Mutations in a nanobody designed against FAM136A

The target was protein FAM136A from Mesangiospermae (flowering plants), possibly a single domain of it: MEHTGSMEERVVTDRIRRKLEEVNAAAQKHLAGVQDHVNFTMQQAYFKCAYECFDRRRSQEGINNCVENCSVPVLSANNVVETEMAKFQERLNRSLMVCQDKFEAAKLQKLKTHATEELESCVNRSIDDSIRVLPHLVDQIKSSLSIN

The starting nanobody, numbered sequentially like the target rather than by an antibody scheme, was: QVQLQESGGGLVQAGGSLRLSCAASERLYSLYDMGWFRQGPGKEREFAAAIDSRDGSTYYADSVKGRFTISRDNDKNTVYLQMNSLKPDDTAVYYCAAKLPVGPVSLTKERGYDYWGQGTQVTVSS

Backbone model:
């Protein structure tokens, strides 16, 4: 089965895909402390909370409800991370679409060879800018979760 | 801008098959994870199927697994949903969606998908 595009376009697309993996690596690196806090510190607090729910004065239903409430901080923390990372993904995606719009405009002006090079340069710049934002975004997440 | 256009919906009898198509308009489409979501009458929109842009891995909701197959054709900038053994419960508006494959956001959740088609109606009669 033959694939779409020329050999040059496939090479450019592969380079962009590799650059996107840099974003994923950077996100993983910067989020490591947040993930550690959730997986250790907050889980430890959950189990301590849940342990204290076991009280002979409670019914079984009362124990179950008590334990369920202990999970709220962990669930809230995960939601904060997911929400902020979805916003990050959306902002990067909008930046890439600006690059695509410029590429289409260049094609209408019949500047084909320069259009492809400009597309790759625009995308690489957008990705690099997004990576520079990541430490600040993670600091915001840490603040929301009261992590020092 | 990624523009998504679904086609192939319609009326079909239970046990029948349909193939939905989703045409993508832009050069960078091959970088995006693609998914199908559906919304039945009076229900919230739910995940049906997705395909990872990098390794081609596919994911299915339990309710459609074994009956639906997602695939993509990069030559035609198109993603397909082959729907076999259709049931009345499959009646829904089916939406195609695209997601940039960055960050820890799941392929099976609406939250990560930035682009959506207008939907195509699938009606399965008894």
């Amino acid at each position: 089965m033959e694939h779409t595009g020329s050999m040059e376009e496939r090479v450019v697309t592969d380079r962009i895909r590799r650059k996107l993996e840099e974003v994923n690596a950077a996100a993983q690196k910067h989020l490591a402390g947040v993930q550690d806090h959730v997986n250790f510190t907050m889980q430890q607090a959950y189990f301590k909370c849940a342990y204290e729910c076991f009280d002979r004065r409670r019914s079984q239903e009362g124990i179950n409800n008590c334990v369920e409430n202990c999970s709220v901080p962990v669930l809230s923390a995960n939601n904060v991370v997911e929400t902020e990372m979805a916003k990050f993904q959306e902002r990067l995606n909008r930046s890439l679409m600006v690059c695509q719009d410029k590429f289409e405009a260049a094609k209408l002006q019949k500047l084909k060879t320069h259009a492809t090079e400009e597309l790759e340069s625009c995308v690489n710049r957008s990705i690099d800018d997004s990576i520079r934002v990541l430490p600040h975004l993670v600091d915001q997440i840490k603040s929301s979760l009261s992590i020092n | 801008q990624v523009q998504l256009q679904e086609s192939g919906g319609g009326l079909v009898q239970a046990g029948g098959s349909l193939r939905l198509s989703c045409a993508a308009s832009e050069r960078l489409y091959s970088l995006y994870d693609m998914g199908w979501f559906r919304q039945g009458p009076g229900k919230e929109r739910e995940f049906a199927a997705a395909i990872d842009s990098r390794d081609g891995s596919t994911y299915y909701a339990d309710s459609v697994k074994g009956r639906f197959t997602i695939s993509r054709d990069n030559d035609k900038n198109t993603v397909y949903l082959q729907m076999n053994s259709l049931k009345p419960d499959d009646t829904a508006v089916y939406y195609c969606a695209a997601k940039l494959p960055v960050g820890p956001v799941s392929l099976t959740k609406e939250r990560g998908y930035d682009y959506w088609g207008q939907g195509t109606q699938v009606t399965v009669s008894s």

All structures and binding outcomes described here came from computation, and none was measured.

The first variant combined Arg54Trp in CDR2 with Lys99Asn in CDR3 and was predicted to destabilize the complex. Trp54 lay against target Arg17, Leu20 and Glu21, but gave up the arginine's salt bridge to Glu21. The shorter Asn99 scarcely reached target Gln89, to which the lysine had hydrogen-bonded. Either loss could have been responsible, and the starting design was kept.

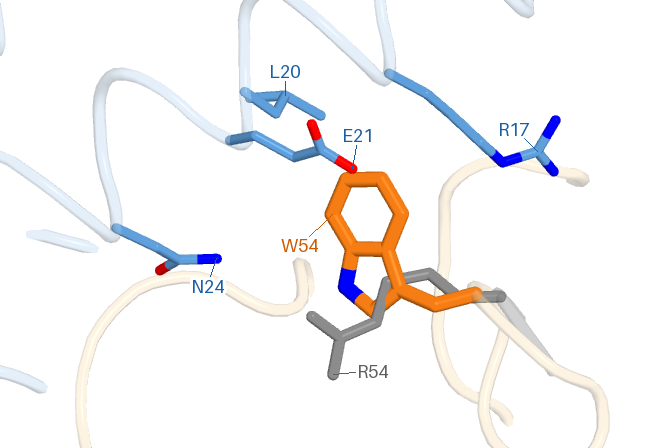
Arg54Trp beside target Arg17, Leu20, Glu21 and Asn24, with the old side chain in gray, the new one in orange and target residues in blue. The close-ups each come from a single predicted structure, whose polar contacts are dashed; the discussion ignores those that don't recur across predictions.

Leu100Thr, in CDR3, was also predicted to destabilize the complex. The leucine had packed against target Leu92, Asn93 and Leu96, whereas threonine made only a hydrogen bond to Asn93. A polar contact was apparently a poor substitute for covering the target's leucines.

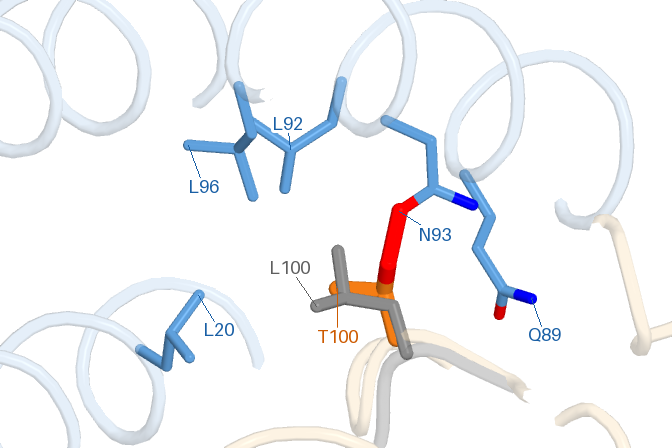
Leu100Thr with target Leu92, Asn93 and Leu96.

With Leu100Lys, the prediction was again a less stable complex, and the nanobody adopted a different pose. Lysine formed a salt bridge with target Glu90 and touched Asn93, but left Leu92 and Leu96. The charge pair seemingly could not replace that hydrophobic contact.

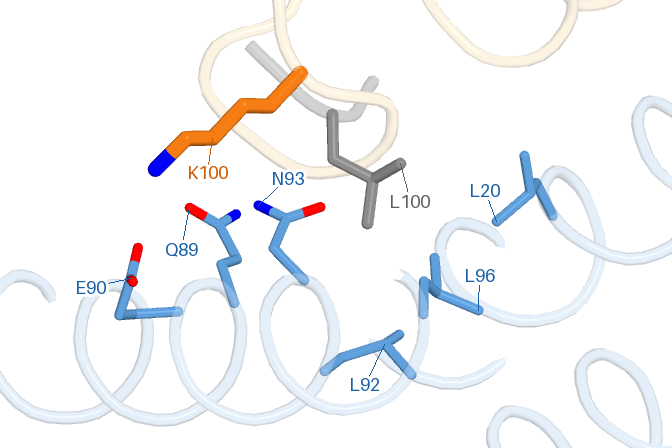
Leu100Lys with target Glu90, Leu92, Asn93 and Leu96.

Asp114His, in CDR3, was predicted to stabilize the complex. The aspartate had hydrogen-bonded to target Gln89 and rested on Asn93. Histidine packed against both and against Glu90, to which it also hydrogen-bonded. A ring able to donate a hydrogen bond probably suited this acidic neighbor better than a carboxylate did. The variant became the best design so far.

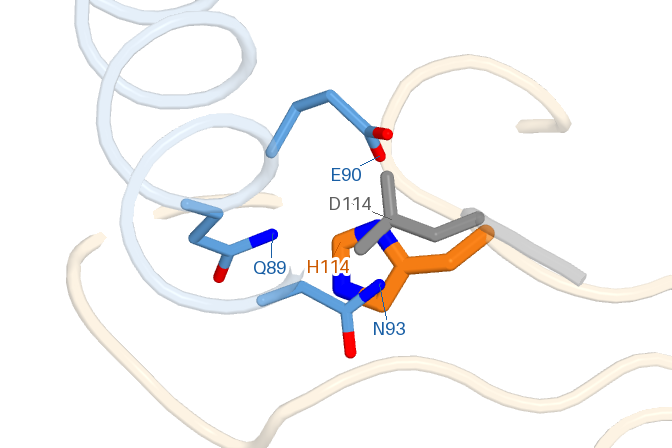
Asp114His with target Gln89, Glu90 and Asn93.

Pro101Phe, in CDR3, left predicted stability about the same and was not carried forward. The phenyl ring packed against target Arg17, Leu20 and Glu21, but the proline's backbone hydrogen bond to target Asn24 disappeared, as did that from binder Ser106 to target Glu82. Gains and losses may have canceled.

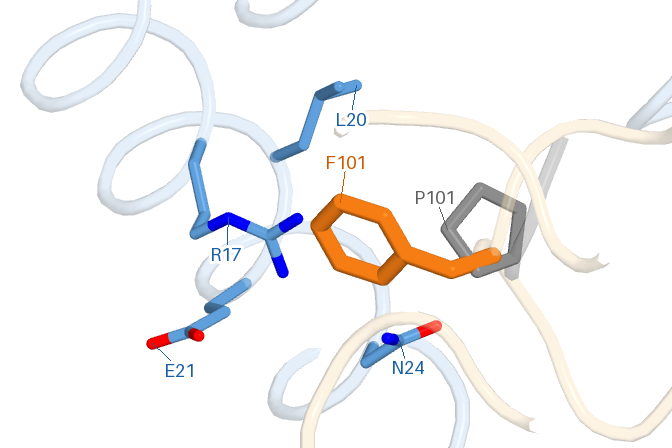
Pro101Phe with target Arg17, Leu20, Glu21 and Asn24.

Together, Leu31Lys in CDR1 and Tyr115Val in CDR3 were predicted to destabilize the complex greatly. Binder Leu31 had sat against target Thr13, Ile16 and Arg17, while Tyr115 had hydrogen-bonded to target Asn93 and packed on Met97. The variant could not be placed reliably, so its contacts were unknown. A positive charge near target Arg17 and the loss of the tyrosine's reach were both plausible causes.

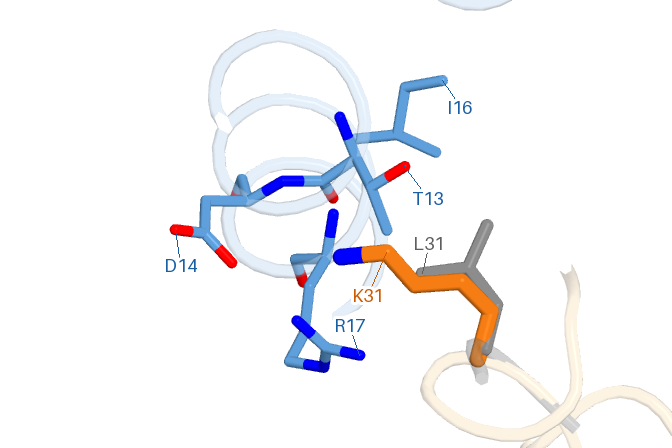
Leu31Lys, laid onto the earlier design's pose, with target Thr13, Asp14, Ile16 and Arg17.

The CDR1 mutation Tyr32His gave a predicted loss of stability. Tyrosine had hydrogen-bonded to target Asn93, which histidine only grazed, presumably because it was too short. Nearby, binder Ser30 lost its hydrogen bond to target Arg17.

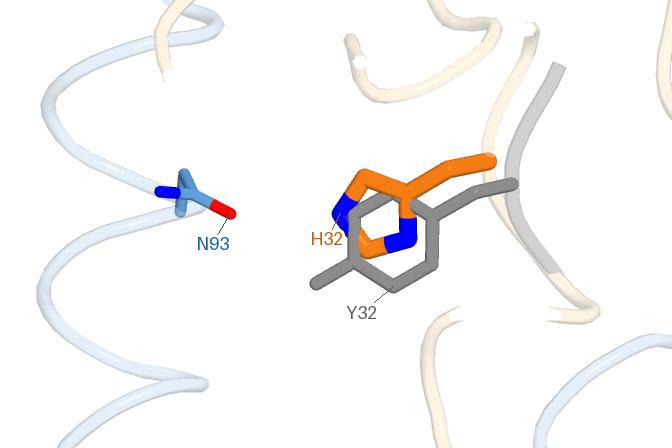
Tyr32His with target Asn93.

Pairing Pro104Tyr with Val105Met in CDR3 made little predicted difference, and neither was kept. The proline had packed against target Leu31 and Met85, whereas tyrosine merely brushed Asn24, Ala27 and Gln28. Met105 retained the valine's contact with target Ala86 and exchanged Met85 for Glu82. The larger side chains seemed to move contacts without improving them.

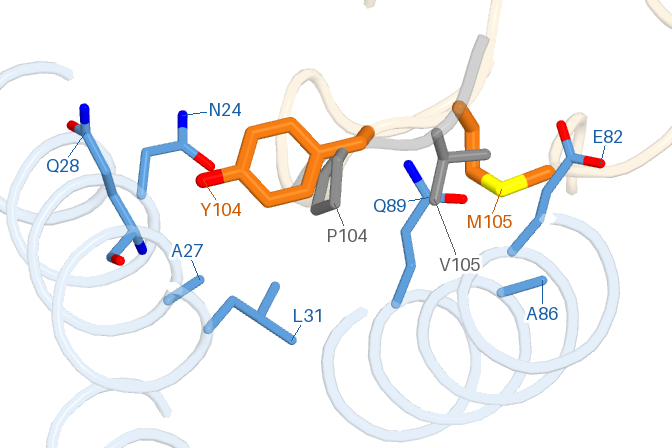
Pro104Tyr and Val105Met with target Asn24, Ala27, Gln28, Leu31, Glu82 and Ala86.

Glu26Arg, in CDR1, was predicted to stabilize the complex. The glutamate had made only marginal contact with target Gln100. Arginine packed against it and formed salt bridges with target Asp101 and Glu104, while binder Leu28, Tyr29 and Tyr32 settled onto target Met97. Matching the charge of this acidic patch was the likely benefit. This variant, carrying Arg26 and His114, became the best design so far.

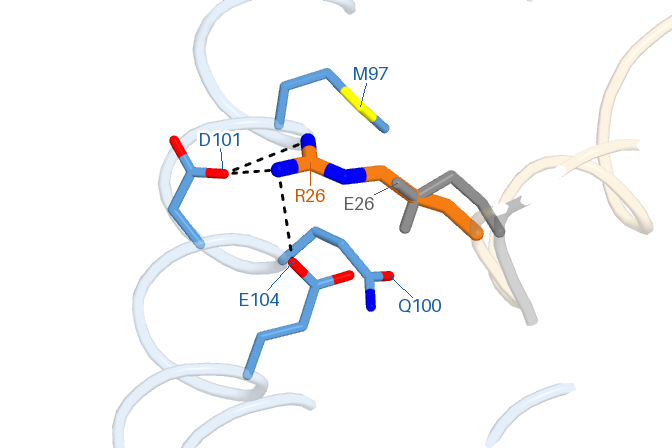
Glu26Arg with target Met97, Gln100, Asp101 and Glu104.

For Leu100Asn, the predicted destabilization was large. Of the leucine's contacts with target Gln89, Leu92, Asn93 and Leu96, asparagine kept only Asn93, and binder Arg26 lost its salt bridge to target Glu104. Although close to leucine in size, the polar amide appeared unable to serve the hydrophobic patch.

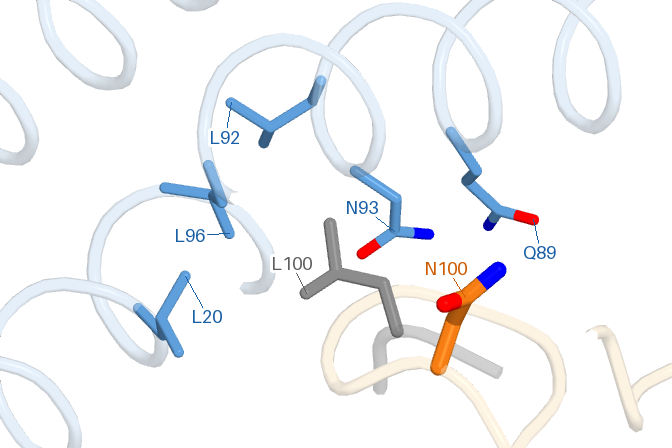
Leu100Asn with target Gln89, Leu92, Asn93 and Leu96.

A variant with Ser53Gln in CDR2 and the reversion His114Asp was predicted to destabilize the complex. Gln53 hydrogen-bonded to target Arg17, which serine had hardly reached. Asp114 hydrogen-bonded to target Gln89 and Asn93, but placed a negative charge beside Glu90, formerly a partner of the histidine. Repulsion there would agree with the earlier Asp114His result, although the effect of Gln53 was not isolated.

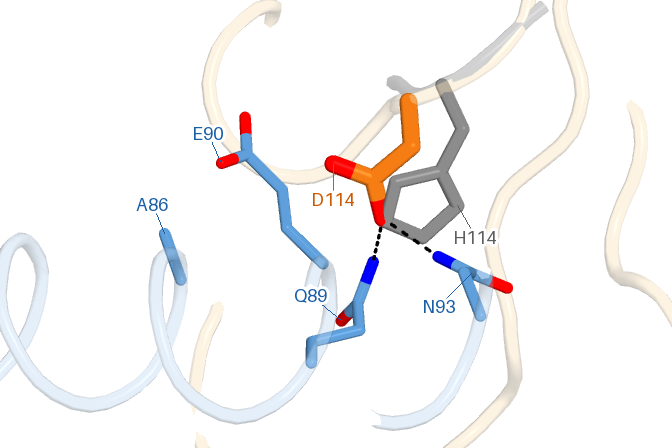
His114Asp with target Gln89, Glu90 and Asn93.

Pro101Arg lowered the predicted stability of the complex. The backbone hydrogen bond to target Asn24 persisted, and the arginine found no new partner. Elsewhere, binder Leu28 and Tyr29 left target Met97, and binder Leu31 left target Ile16. Contacts at the mutated position did not themselves explain the result.

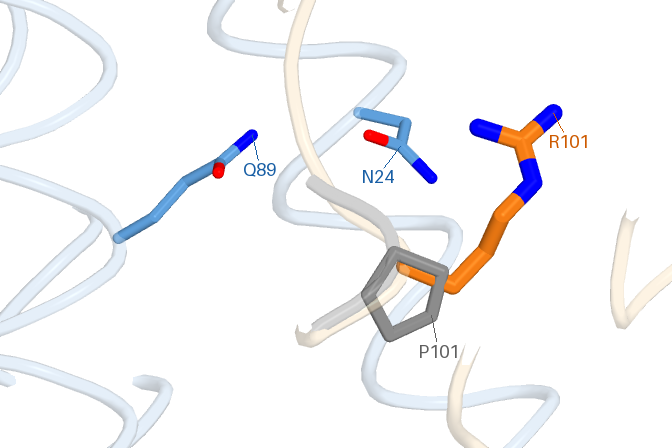
Pro101Arg with target Asn24 and Gln89.

Leu100Phe was predicted to destabilize the complex severely. Phenylalanine kept the leucine's partners, reached target Leu20 and added a backbone hydrogen bond to target Gln89. However, binder Pro104 and Val105 lost contact with target Leu31 and Met85, respectively, and the salt bridge from binder Arg26 to target Glu104 broke. The bulky ring may have displaced its neighbors, suggesting that shape mattered here as well as hydrophobicity.

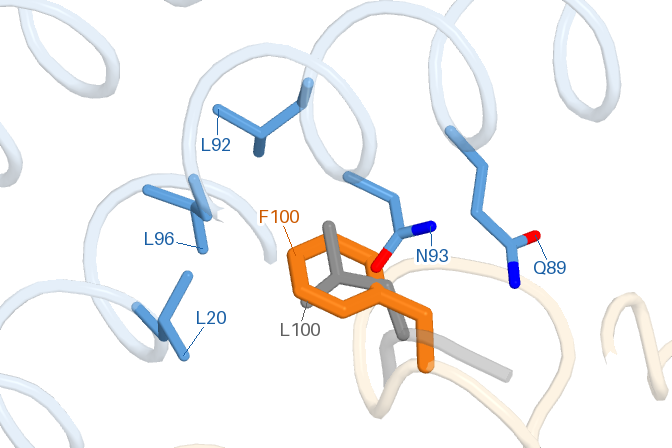
Leu100Phe with target Leu20, Gln89, Leu92, Asn93 and Leu96.

A less stable complex was predicted for Ser106Asn, in CDR3. The serine's backbone had hydrogen-bonded to target Glu82, whereas asparagine made no consistent contact, and binder Pro104 and Val105 lost their packing on the target. The small serine may have helped this stretch of loop lie against the helix.

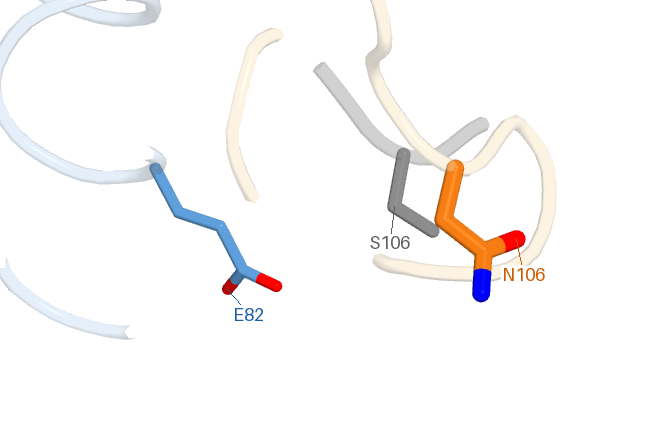
Ser106Asn with target Glu82.

Val102Ser, also in CDR3, was predicted to destabilize the complex. Valine had packed against target Val23, Phe88 and Gln89, with a backbone hydrogen bond to Gln89. Serine only skimmed Asn24 and Gln89, and binder Gly103 lost its backbone hydrogen bond to target Asn24. A small polar side chain probably left this hydrophobic site unfilled.

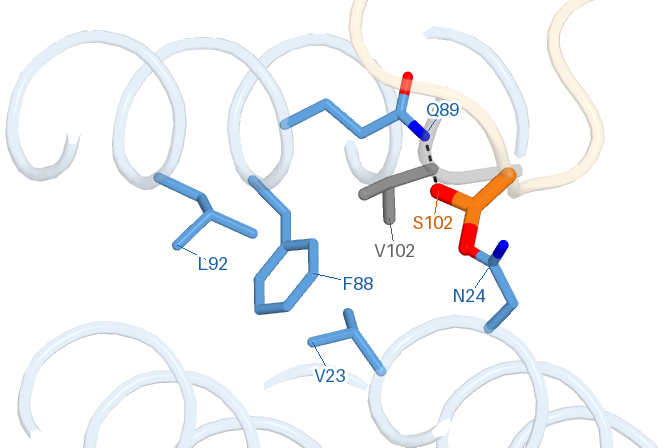
Val102Ser with target Val23, Asn24, Phe88 and Gln89.

The adjacent mutations Val102Ile and Gly103Ser were together predicted to stabilize the complex. Ile102 kept the valine's contacts with target Val23, Phe88 and Gln89, and Ser103 kept the backbone hydrogen bond to target Asn24, so no new partner explained the gain. Isoleucine may have filled the site more fully, or serine may have stiffened the loop. Both were carried into the new best design so far.

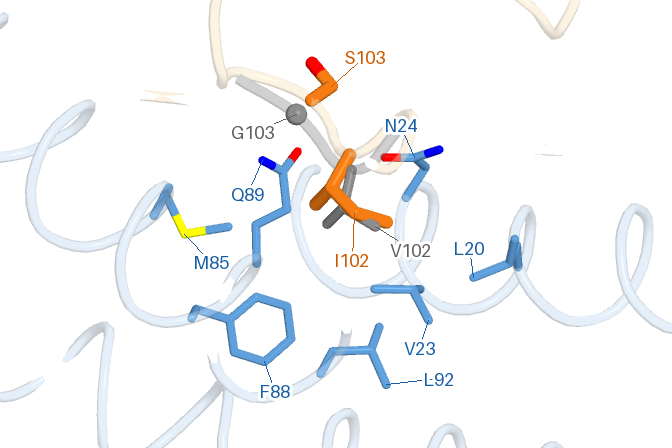
Val102Ile and Gly103Ser with target Val23, Asn24, Phe88 and Gln89.

Ile102Thr brought a predicted drop in stability. Threonine still touched target Val23 and added a side-chain hydrogen bond to Gln89, but lost Phe88, while binder Gly112 lost its backbone hydrogen bond to target Gln89. As with serine, a hydroxyl seemed a poor replacement for nonpolar bulk.

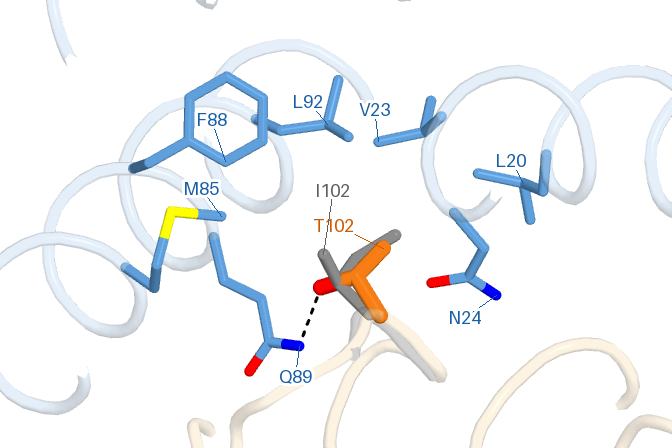
Ile102Thr with target Val23, Phe88 and Gln89.

Leu100Asn, now made in the design carrying Ile102 and Ser103, was predicted to destabilize the complex greatly. Leucine had still packed against target Gln89, Leu92, Asn93 and Leu96, and the variant yielded no trustworthy pose. The nearby mutations evidently did not make up for the loss of this side chain.

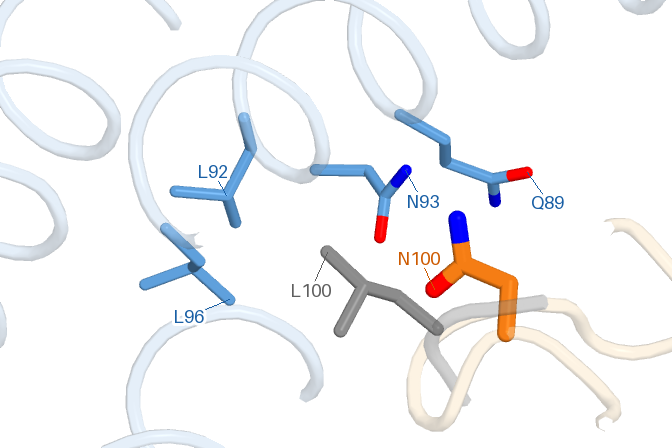
Leu100Asn with target Gln89, Leu92, Asn93 and Leu96.

The best design overall carried Glu26Arg, Val102Ile, Gly103Ser and Asp114His. It was predicted, with a confidently modelled interface, to form a far more stable complex than the starting nanobody. Its sequence was: QVQLQESGGGLVQAGGSLRLSCAASRRLYSLYDMGWFRQGPGKEREFAAAIDSRDGSTYYADSVKGRFTISRDNDKNTVYLQMNSLKPDDTAVYYCAAKLPISPVSLTKERGYHYWGQGTQVTVSS

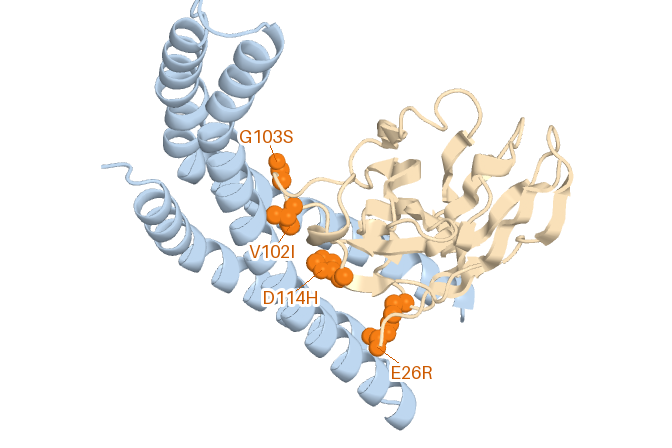
The final complex, with the target in pale blue, the binder in pale orange and side chains that differ from the start as orange spheres.

The predictions favored a binder that covered the target's helices with well-fitted aliphatic side chains from CDR3. Binder position 100 needed leucine against target Leu92 and Leu96, since threonine, lysine, asparagine and phenylalanine all fared worse. Position 102 needed valine or isoleucine against target Val23 and Phe88, with isoleucine preferred in combination with Ser103.

Around this core, the predictions favored arginine at binder position 26 facing the acidic patch at target Asp101 and Glu104, histidine at 114 beside target Glu90, tyrosine at 32 reaching target Asn93, and serine at 106 near target Glu82. Binder Leu31 and Tyr115 appeared worth keeping, although they were only replaced together. Binder Lys109 and Arg111 formed salt bridges with target Glu82 but were never varied. The changes to avoid were acidic side chains facing the target's carboxylates, polar ones at its hydrophobic sites, and extra bulk at binder position 100, even where these brought a new hydrogen bond or salt bridge.